# Fitting a minibinder to a globin-like protein

A tryptophan, surrounded by leucines, phenylalanines and a few polar side chains, marks this site on a globin-like protein from an Oceanospirillaceae bacterium. Every structure and outcome here is computed, and none comes from measurement.

Target sequence: MIETVQQSSKQTFYEMLGGEQVVYELVEHFYDIVETDLIGEPVHVLHQQGMGINHLRQAQFEYLSGFLGGPQLYIERYGHSINRKIHEHLEIGTPEIEAWLKCMAKAIDKTGVSAGAQQQLMTVFKHAAKKLNTAKD

Starting 63-residue binder: QPPMTFEEAEEKILEKIRSGDASFEELMRIIRDYLQSADPEQSLEDYLKLAAIVAMYFWLFGH

Structure prediction before any mutation:
Amino acid sequence: MIETVQQSSKQTFYEMLGGEQVVYELVEHFYDIVETDLIGEPVHVLHQQGMGINHLRQAQFEYLSGFLGGPQLYIERYGHSINRKIHEHLEIGTPEIEAWLKCMAKAIDKTGVSAGAQQQLMTVFKHAAKKLNTAKD
Amino acid sequence: QPPMTFEEAEEKILEKIRSGDASFEELMRIIRDYLQSADPEQSLEDYLKLAAIVAMYFWLFGH
Repeated sequence: MIETVQQSSKQTFYEMLGGEQVVYELVEHFYDIVETDLIGEPVHVLHQQGMGINHLRQAQFEYLSGFLGGPQLYIERYGHSINRKIHEHLEIGTPEIEAWLKCMAKAIDKTGVSAGAQQQLMTVFKHAAKKLNTAKD
Repeated sequence: QPPMTFEEAEEKILEKIRSGDASFEELMRIIRDYLQSADPEQSLEDYLKLAAIVAMYFWLFGH
């Protein structure tokens, strides 16, 4: 009964991408590229300062699912969120952001999402990168 | 209560990030508050833009 209202025009991006399976594959592809491709080296170095690779994959899958409008799979992973002391006034360096974008672009391509979805994702991530880069000044 | 504009929401998120005193919950609350008054036809793109800032920041620095 209530599910028939879901046919309105408000489809979540999670649903548009293909839901849980696509988000899982995207995260797996992203981290595989970060860990094995030279383009990922600046991101890989950052991640090696953290809690370990398996923890990162699961955490980012949980974040991305909720972020895209899917199920909230995390509890309070960052309830102590920036408490790791990494970055009160840290400038986000251009090499790390550029590497992140390249890895994400490759990962999205490997998932096989539609060309429109791929363009939309990269447009918003490039917008975010621009905002984070200019925020320091 | 006047509706928050997209630019105001974006700047609030960026200010929290610059200060280094941002929690995920606070950043997502800003997005949610903005979306309560946003035009439904525009809310997906607006959400994705704001959420991508938070995601990129968290993925780079929130480990």

The binder begins with its third helix against target F67, W100 and F125, and its first against target K131. Each candidate mutates the best design so far and is compared with it. Only improvements are carried forward.

## Candidate 1

A quick check on L14V, E25D, A52S and L60Q: gain, loss or wash?

Result: A predicted loss. Binder L60 rests against target L46, I97 and W100, whereas glutamine lies against I92, and the binder shifts. A polar amide probably suits this greasy patch poorly, though binder V14 also nearly loses target K131.

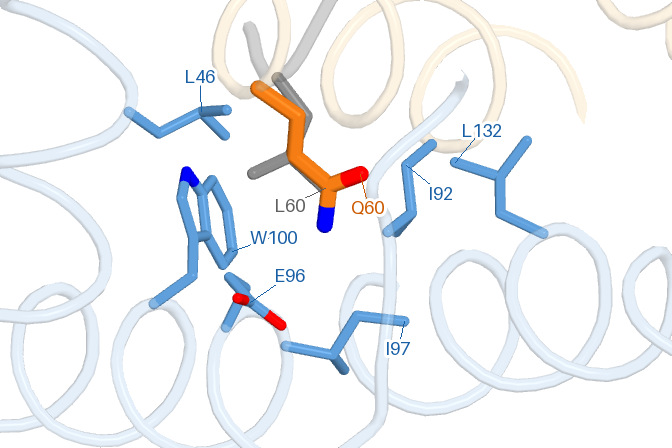
L60Q, with the old side chain gray, the new one orange, and target residues including L46, I92 and W100 blue. Each close-up shows one of several predicted models, with close polar atoms joined by dashes; the text counts only contacts that most of the models share.

## Candidate 2

Would L14F and F58L hurt how this binder sticks to the target?

Result: Yes, they are predicted to hurt. Binder F14 still meets target K131, and binder L58 settles against target Y63, which the phenylalanine only grazes. These contacts do not explain the decline.

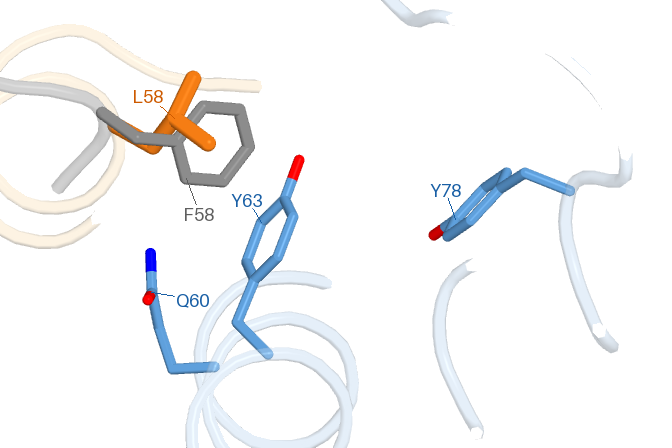
F58L beside target Q60, Y63 and Y78.

## Candidate 3

Which tag fits F24L with P40Q: better, worse or tie?

Result: A predicted tie. On the binder's second helix, L24 keeps target Y74 and adds Y63 and I75, suggesting that a ring is optional here. Binder position 40 makes no lasting contact either way.

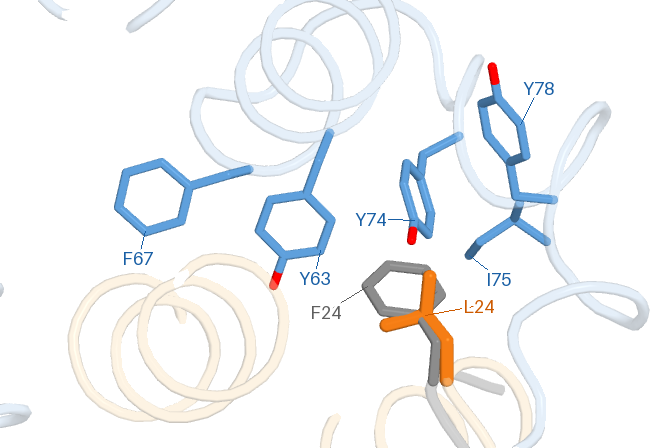
F24L near target Y63, Y74 and I75.

## Candidate 4

What is the binding outcome of M56L and Y57W?

Result: No meaningful shift is expected. Binder L56, hydrophobic like methionine, keeps target W100, A128, A129 and L132 but loses F125. Binder position 57 trades target L132 for I86, plausibly an even exchange.

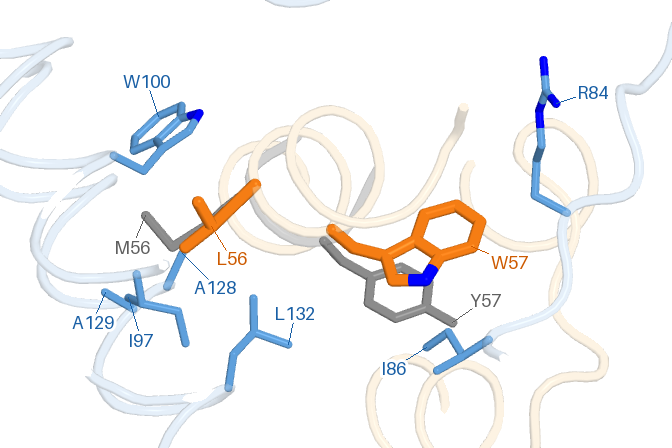
M56L and Y57W with target I86, W100 and L132.

## Candidate 5

Are W59L and F61V a gain, a loss or a wash?

Result: A computed wash. Binder L59 gives up tryptophan's contacts with target F30, L64, W100 and M104, while its backbone hydrogen-bonds to target H47. Binder V61 retains only target I92. The two large rings may contribute less than their contacts suggest.

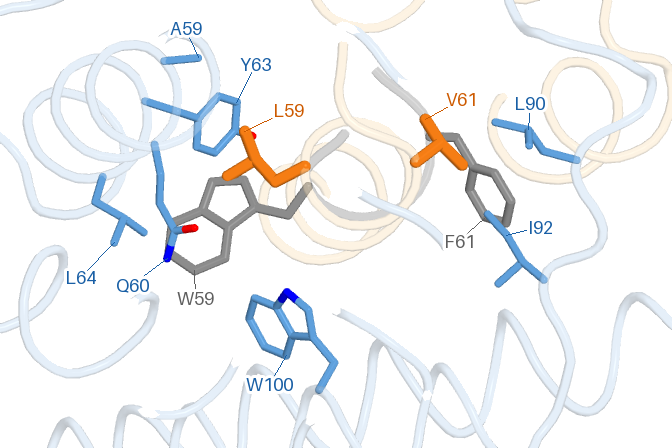
W59L and F61V with target Q60, I92 and W100.

## Candidate 6

Would S23I, E41R, A51E and H63I weaken binding?

Result: No, the prediction shows no real effect. Binder E51 adds a hydrogen bond to target Y63, and the binder's last residue moves from target H47 and L56 to H55 and I86. Binder positions 23 and 41 hardly engage the target.

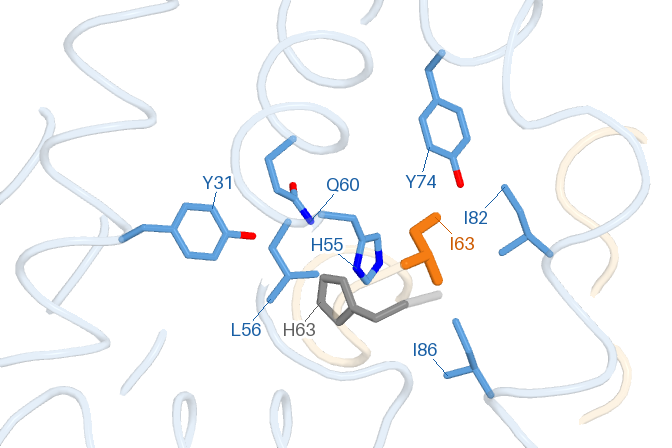
H63I near target H55, L56 and I86.

## Candidate 7

Better, worse or tie for A55Y with F58M?

Result: Predicted better, so both mutations are carried forward. On the third helix, binder A55 meets only target F67, while tyrosine reaches Y63, L64, W100 and F125. Flexible binder M58 fits against target Y63, I82 and R84. Filling aromatic space probably helps, but neither mutation is tested alone.

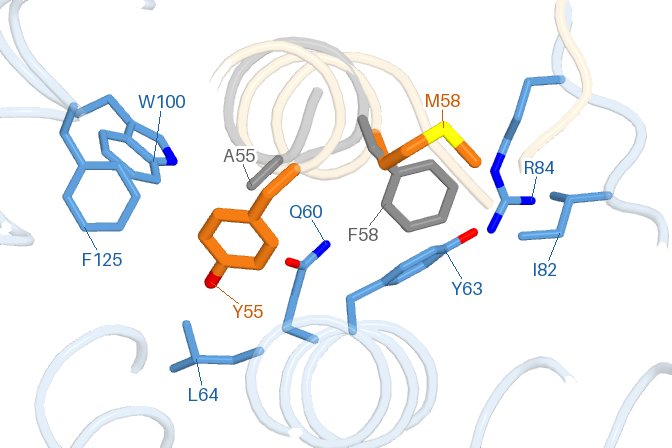
A55Y and F58M among target Y63, I82, W100 and F125.

## Candidate 8

What do A52E and I53F do to binding?

Result: A large predicted reduction, with no reliable placement of the binder. Beforehand, binder A52 nestles against target F67, V124 and F125, and binder I53 against target A128, K131 and L132. Buried charge, added bulk or both may be responsible.

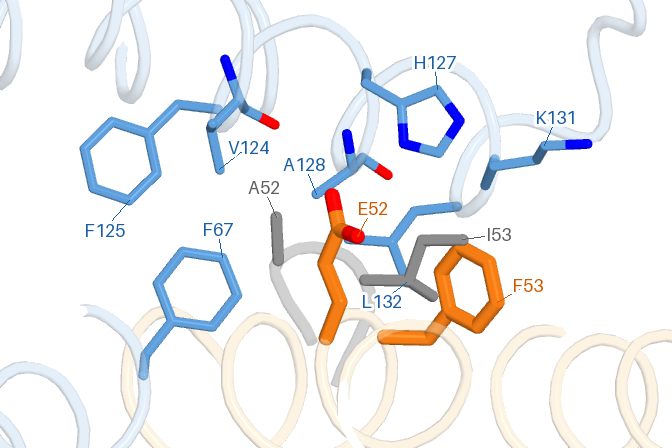
A52E and I53F with target V124, F125, A128 and L132.

## Candidate 9

A quick check on L44Y, Y57F, M58Q and W59K: gain, loss or wash?

Result: A modelled loss, and the binder moves. Binder K59 loses target F30, Y31 and W100, and binder Q58 loses target Y63, I82 and R84. These polar replacements may cost more than binder Y44 gains at target V5 and F13.

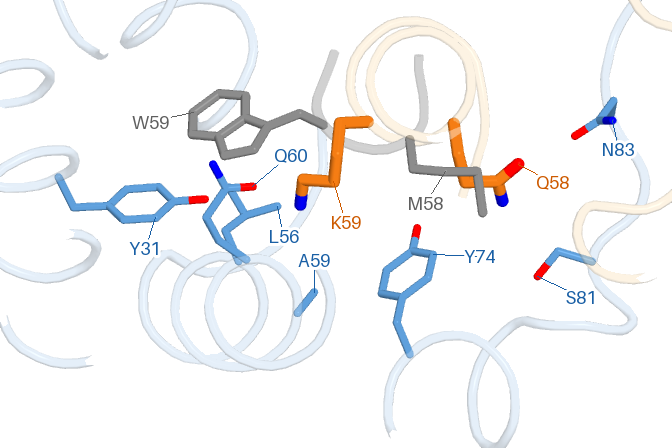
W59K and M58Q near target Y31, Q60 and N83.

## Candidate 10

Would Y47H, A52G, M58F and F61K loosen the binder's hold?

Result: Yes, a weaker hold is predicted. Binder H47 lacks tyrosine's hydrogen bonds to the target backbone at G66 and F67, and binder G52 and F58 only skim the surface. A new hydrogen bond from binder K61 to target H87 apparently cannot compensate.

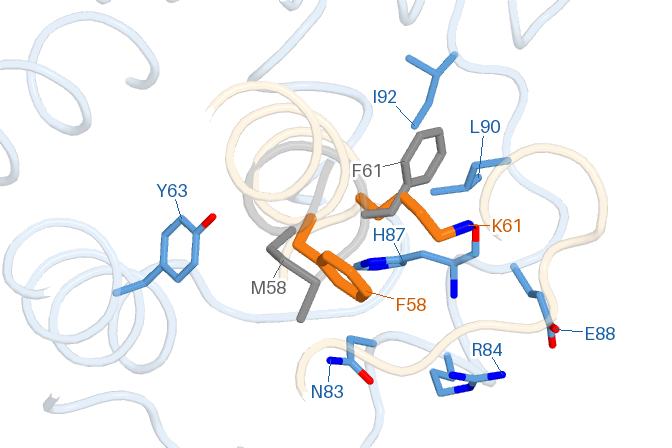
F61K and M58F near target Y63, H87 and I92.

## Candidate 11

How should A22W with Y55I be tagged: better, worse or tie?

Result: A computed tie. Binder I55 meets target Y63 and F67 but no longer reaches L64, W100 or F125. In a binder loop, W22 leans on target R84, which may offset that loss.

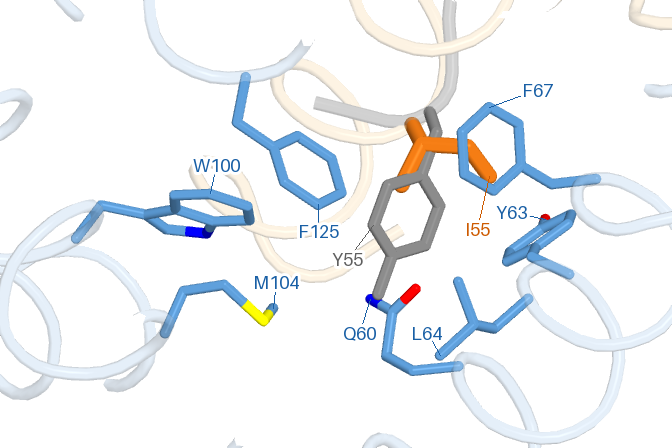
Y55I among target Y63, F67, W100 and F125.

## Candidate 12

What is the binding outcome of L44I and A52P?

Result: A steep predicted reduction. Binder position 44 has little contact to lose, while binder P52 keeps target F67 and V124 but drops F125. Proline lacks the backbone hydrogen that a helix uses for bonding, so it may distort the third helix.

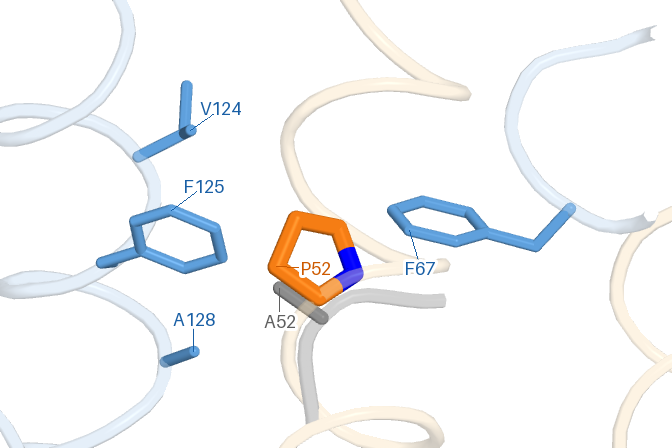
A52P beside target F67, V124 and F125.

## Candidate 13

Gain, loss or wash for A52D, Y55I, Y57E and G62Y?

Result: A heavy predicted loss, leaving the binder's position uncertain. Acids replace binder A52, which faces target F67, V124 and F125, and binder Y57, which faces target I86 and L132. Those nonpolar surfaces probably accommodate charge badly.

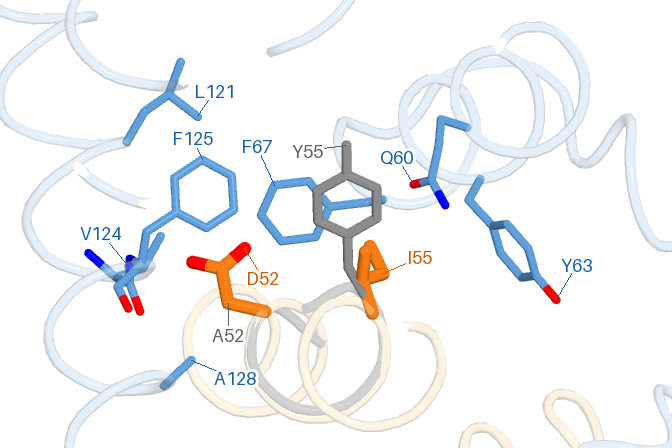
Y55I and A52D, laid onto the earlier design's pose, with target Y63, F67, V124 and F125.

## Candidate 14

Would A52Q and H63A hurt binding?

Result: Yes, severely in the prediction, and no trustworthy complex emerges. Binder H63 lies against only target M51 at the chain's end. The likelier culprit is glutamine crowding target F67, V124 and F125, which would mean that even uncharged bulk fits poorly there.

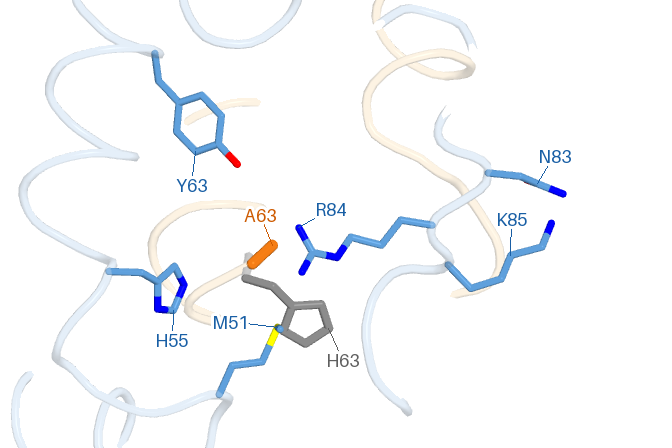
H63A with target M51, H55 and Y63.

## Candidate 15

Which tag fits A52G, V54A, W59S and F61A: better, worse or tie?

Result: Predicted better, and all four are carried forward. Binder S59 swaps tryptophan's broad packing for hydrogen bonds to target Y31 and W100, plus a backbone bond to H47. The binder shifts, bringing its F24, M28 and A54 onto target F67, while its G52 and A61 make only faint contact. Together, the smaller residues may let the helix seat better.

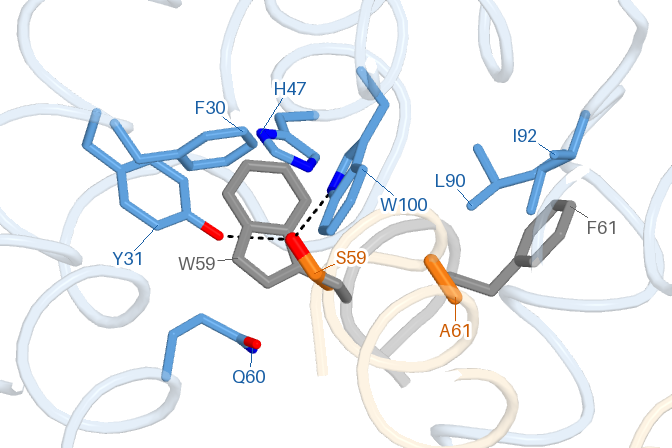
W59S and F61A with target Y31, H47, I92 and W100.

## Candidate 16

What happens to binding with D21Y and L60H?

Result: A large computed reduction. Binder Y21 forfeits aspartate's salt bridge to target R84. Binder H60 keeps leucine's neighbours and hydrogen-bonds to the backbone of target E96, but places a polar ring in largely oily surroundings. Either change could matter, and the binder moves, taking its F24 and M28 off target F67.

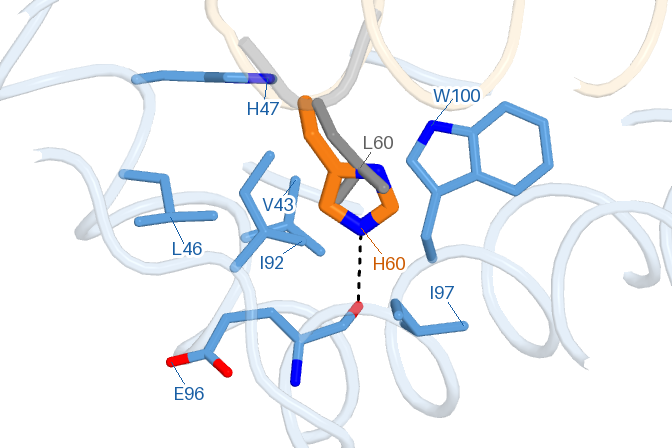
L60H among target L46, I92, E96 and W100.

## Candidate 17

A quick check on F6L, L14I, G52M and M56Y: gain, loss or wash?

Result: A major predicted loss, with no dependable bound arrangement. Binder G52 lies near target V124, F125 and A128, and binder M56 is already surrounded by target residues including I97, W100 and L132. Enlarging both probably overfills the space.

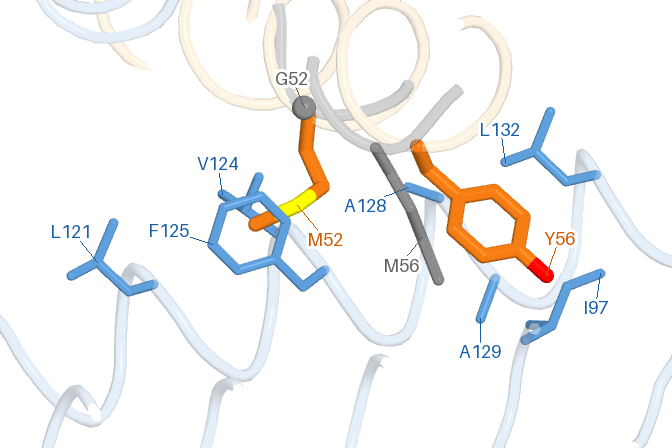
M56Y and G52M, laid onto the earlier design's pose, with target I97, V124, F125 and L132.

## Candidate 18

Would Y47K, K49L, Y55A and S59M hurt how the binder sticks?

Result: Yes, they are expected to hurt. Binder K47 loses the hydrogen bonds to the target backbone, and binder A55 retains only target F67. Binder M59 gains packing but lacks serine's bonds to target Y31 and W100. Binder L49 adds target V124, apparently too little in return.

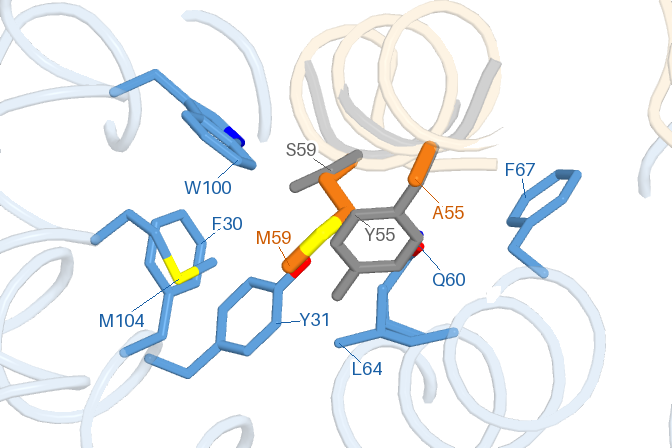
S59M and Y55A with target Y31, F67, W100 and M104.

## What this target wants from a binder

The best design overall is candidate 15, predicted to be far better than the start. It carries A52G, V54A, A55Y, F58M, W59S and F61A.

Final sequence: QPPMTFEEAEEKILEKIRSGDASFEELMRIIRDYLQSADPEQSLEDYLKLAGIAYMYMSLAGH

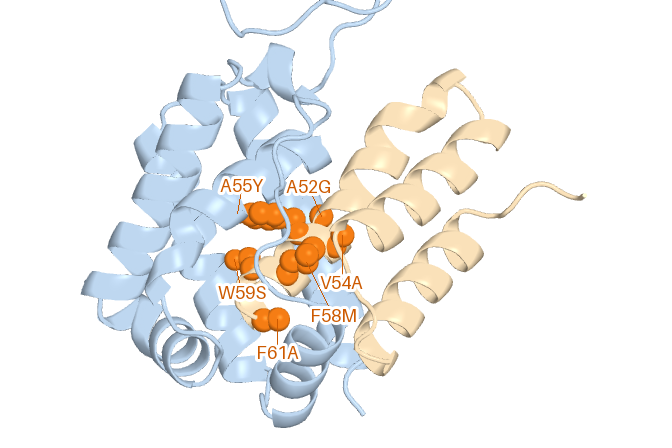
The final complex, with the target pale blue, the binder pale orange and side chains that differ from the start as orange spheres.

The predictions favor a third helix that lays hydrophobic side chains, binder Y55, M56, M58 and L60, across the surface around target Y63, F67 and W100. Isoleucine at 55 and leucine at 56 also appear tolerated. Polar groups are favored where they have partners: binder Y47 with the target backbone around F67, binder S59 with target Y31 and W100, and binder D21 with target R84.

They also favor alanine or glycine at binder position 52, since every candidate with anything else there fares worse, usually far worse. Large rings at binder positions 59 and 61 seem dispensable. Because mutations always come in groups, these preferences are inferences, but the predictions argue against bulk, charge or proline at binder position 52, polar replacements at 60, and giving up tyrosine at 47.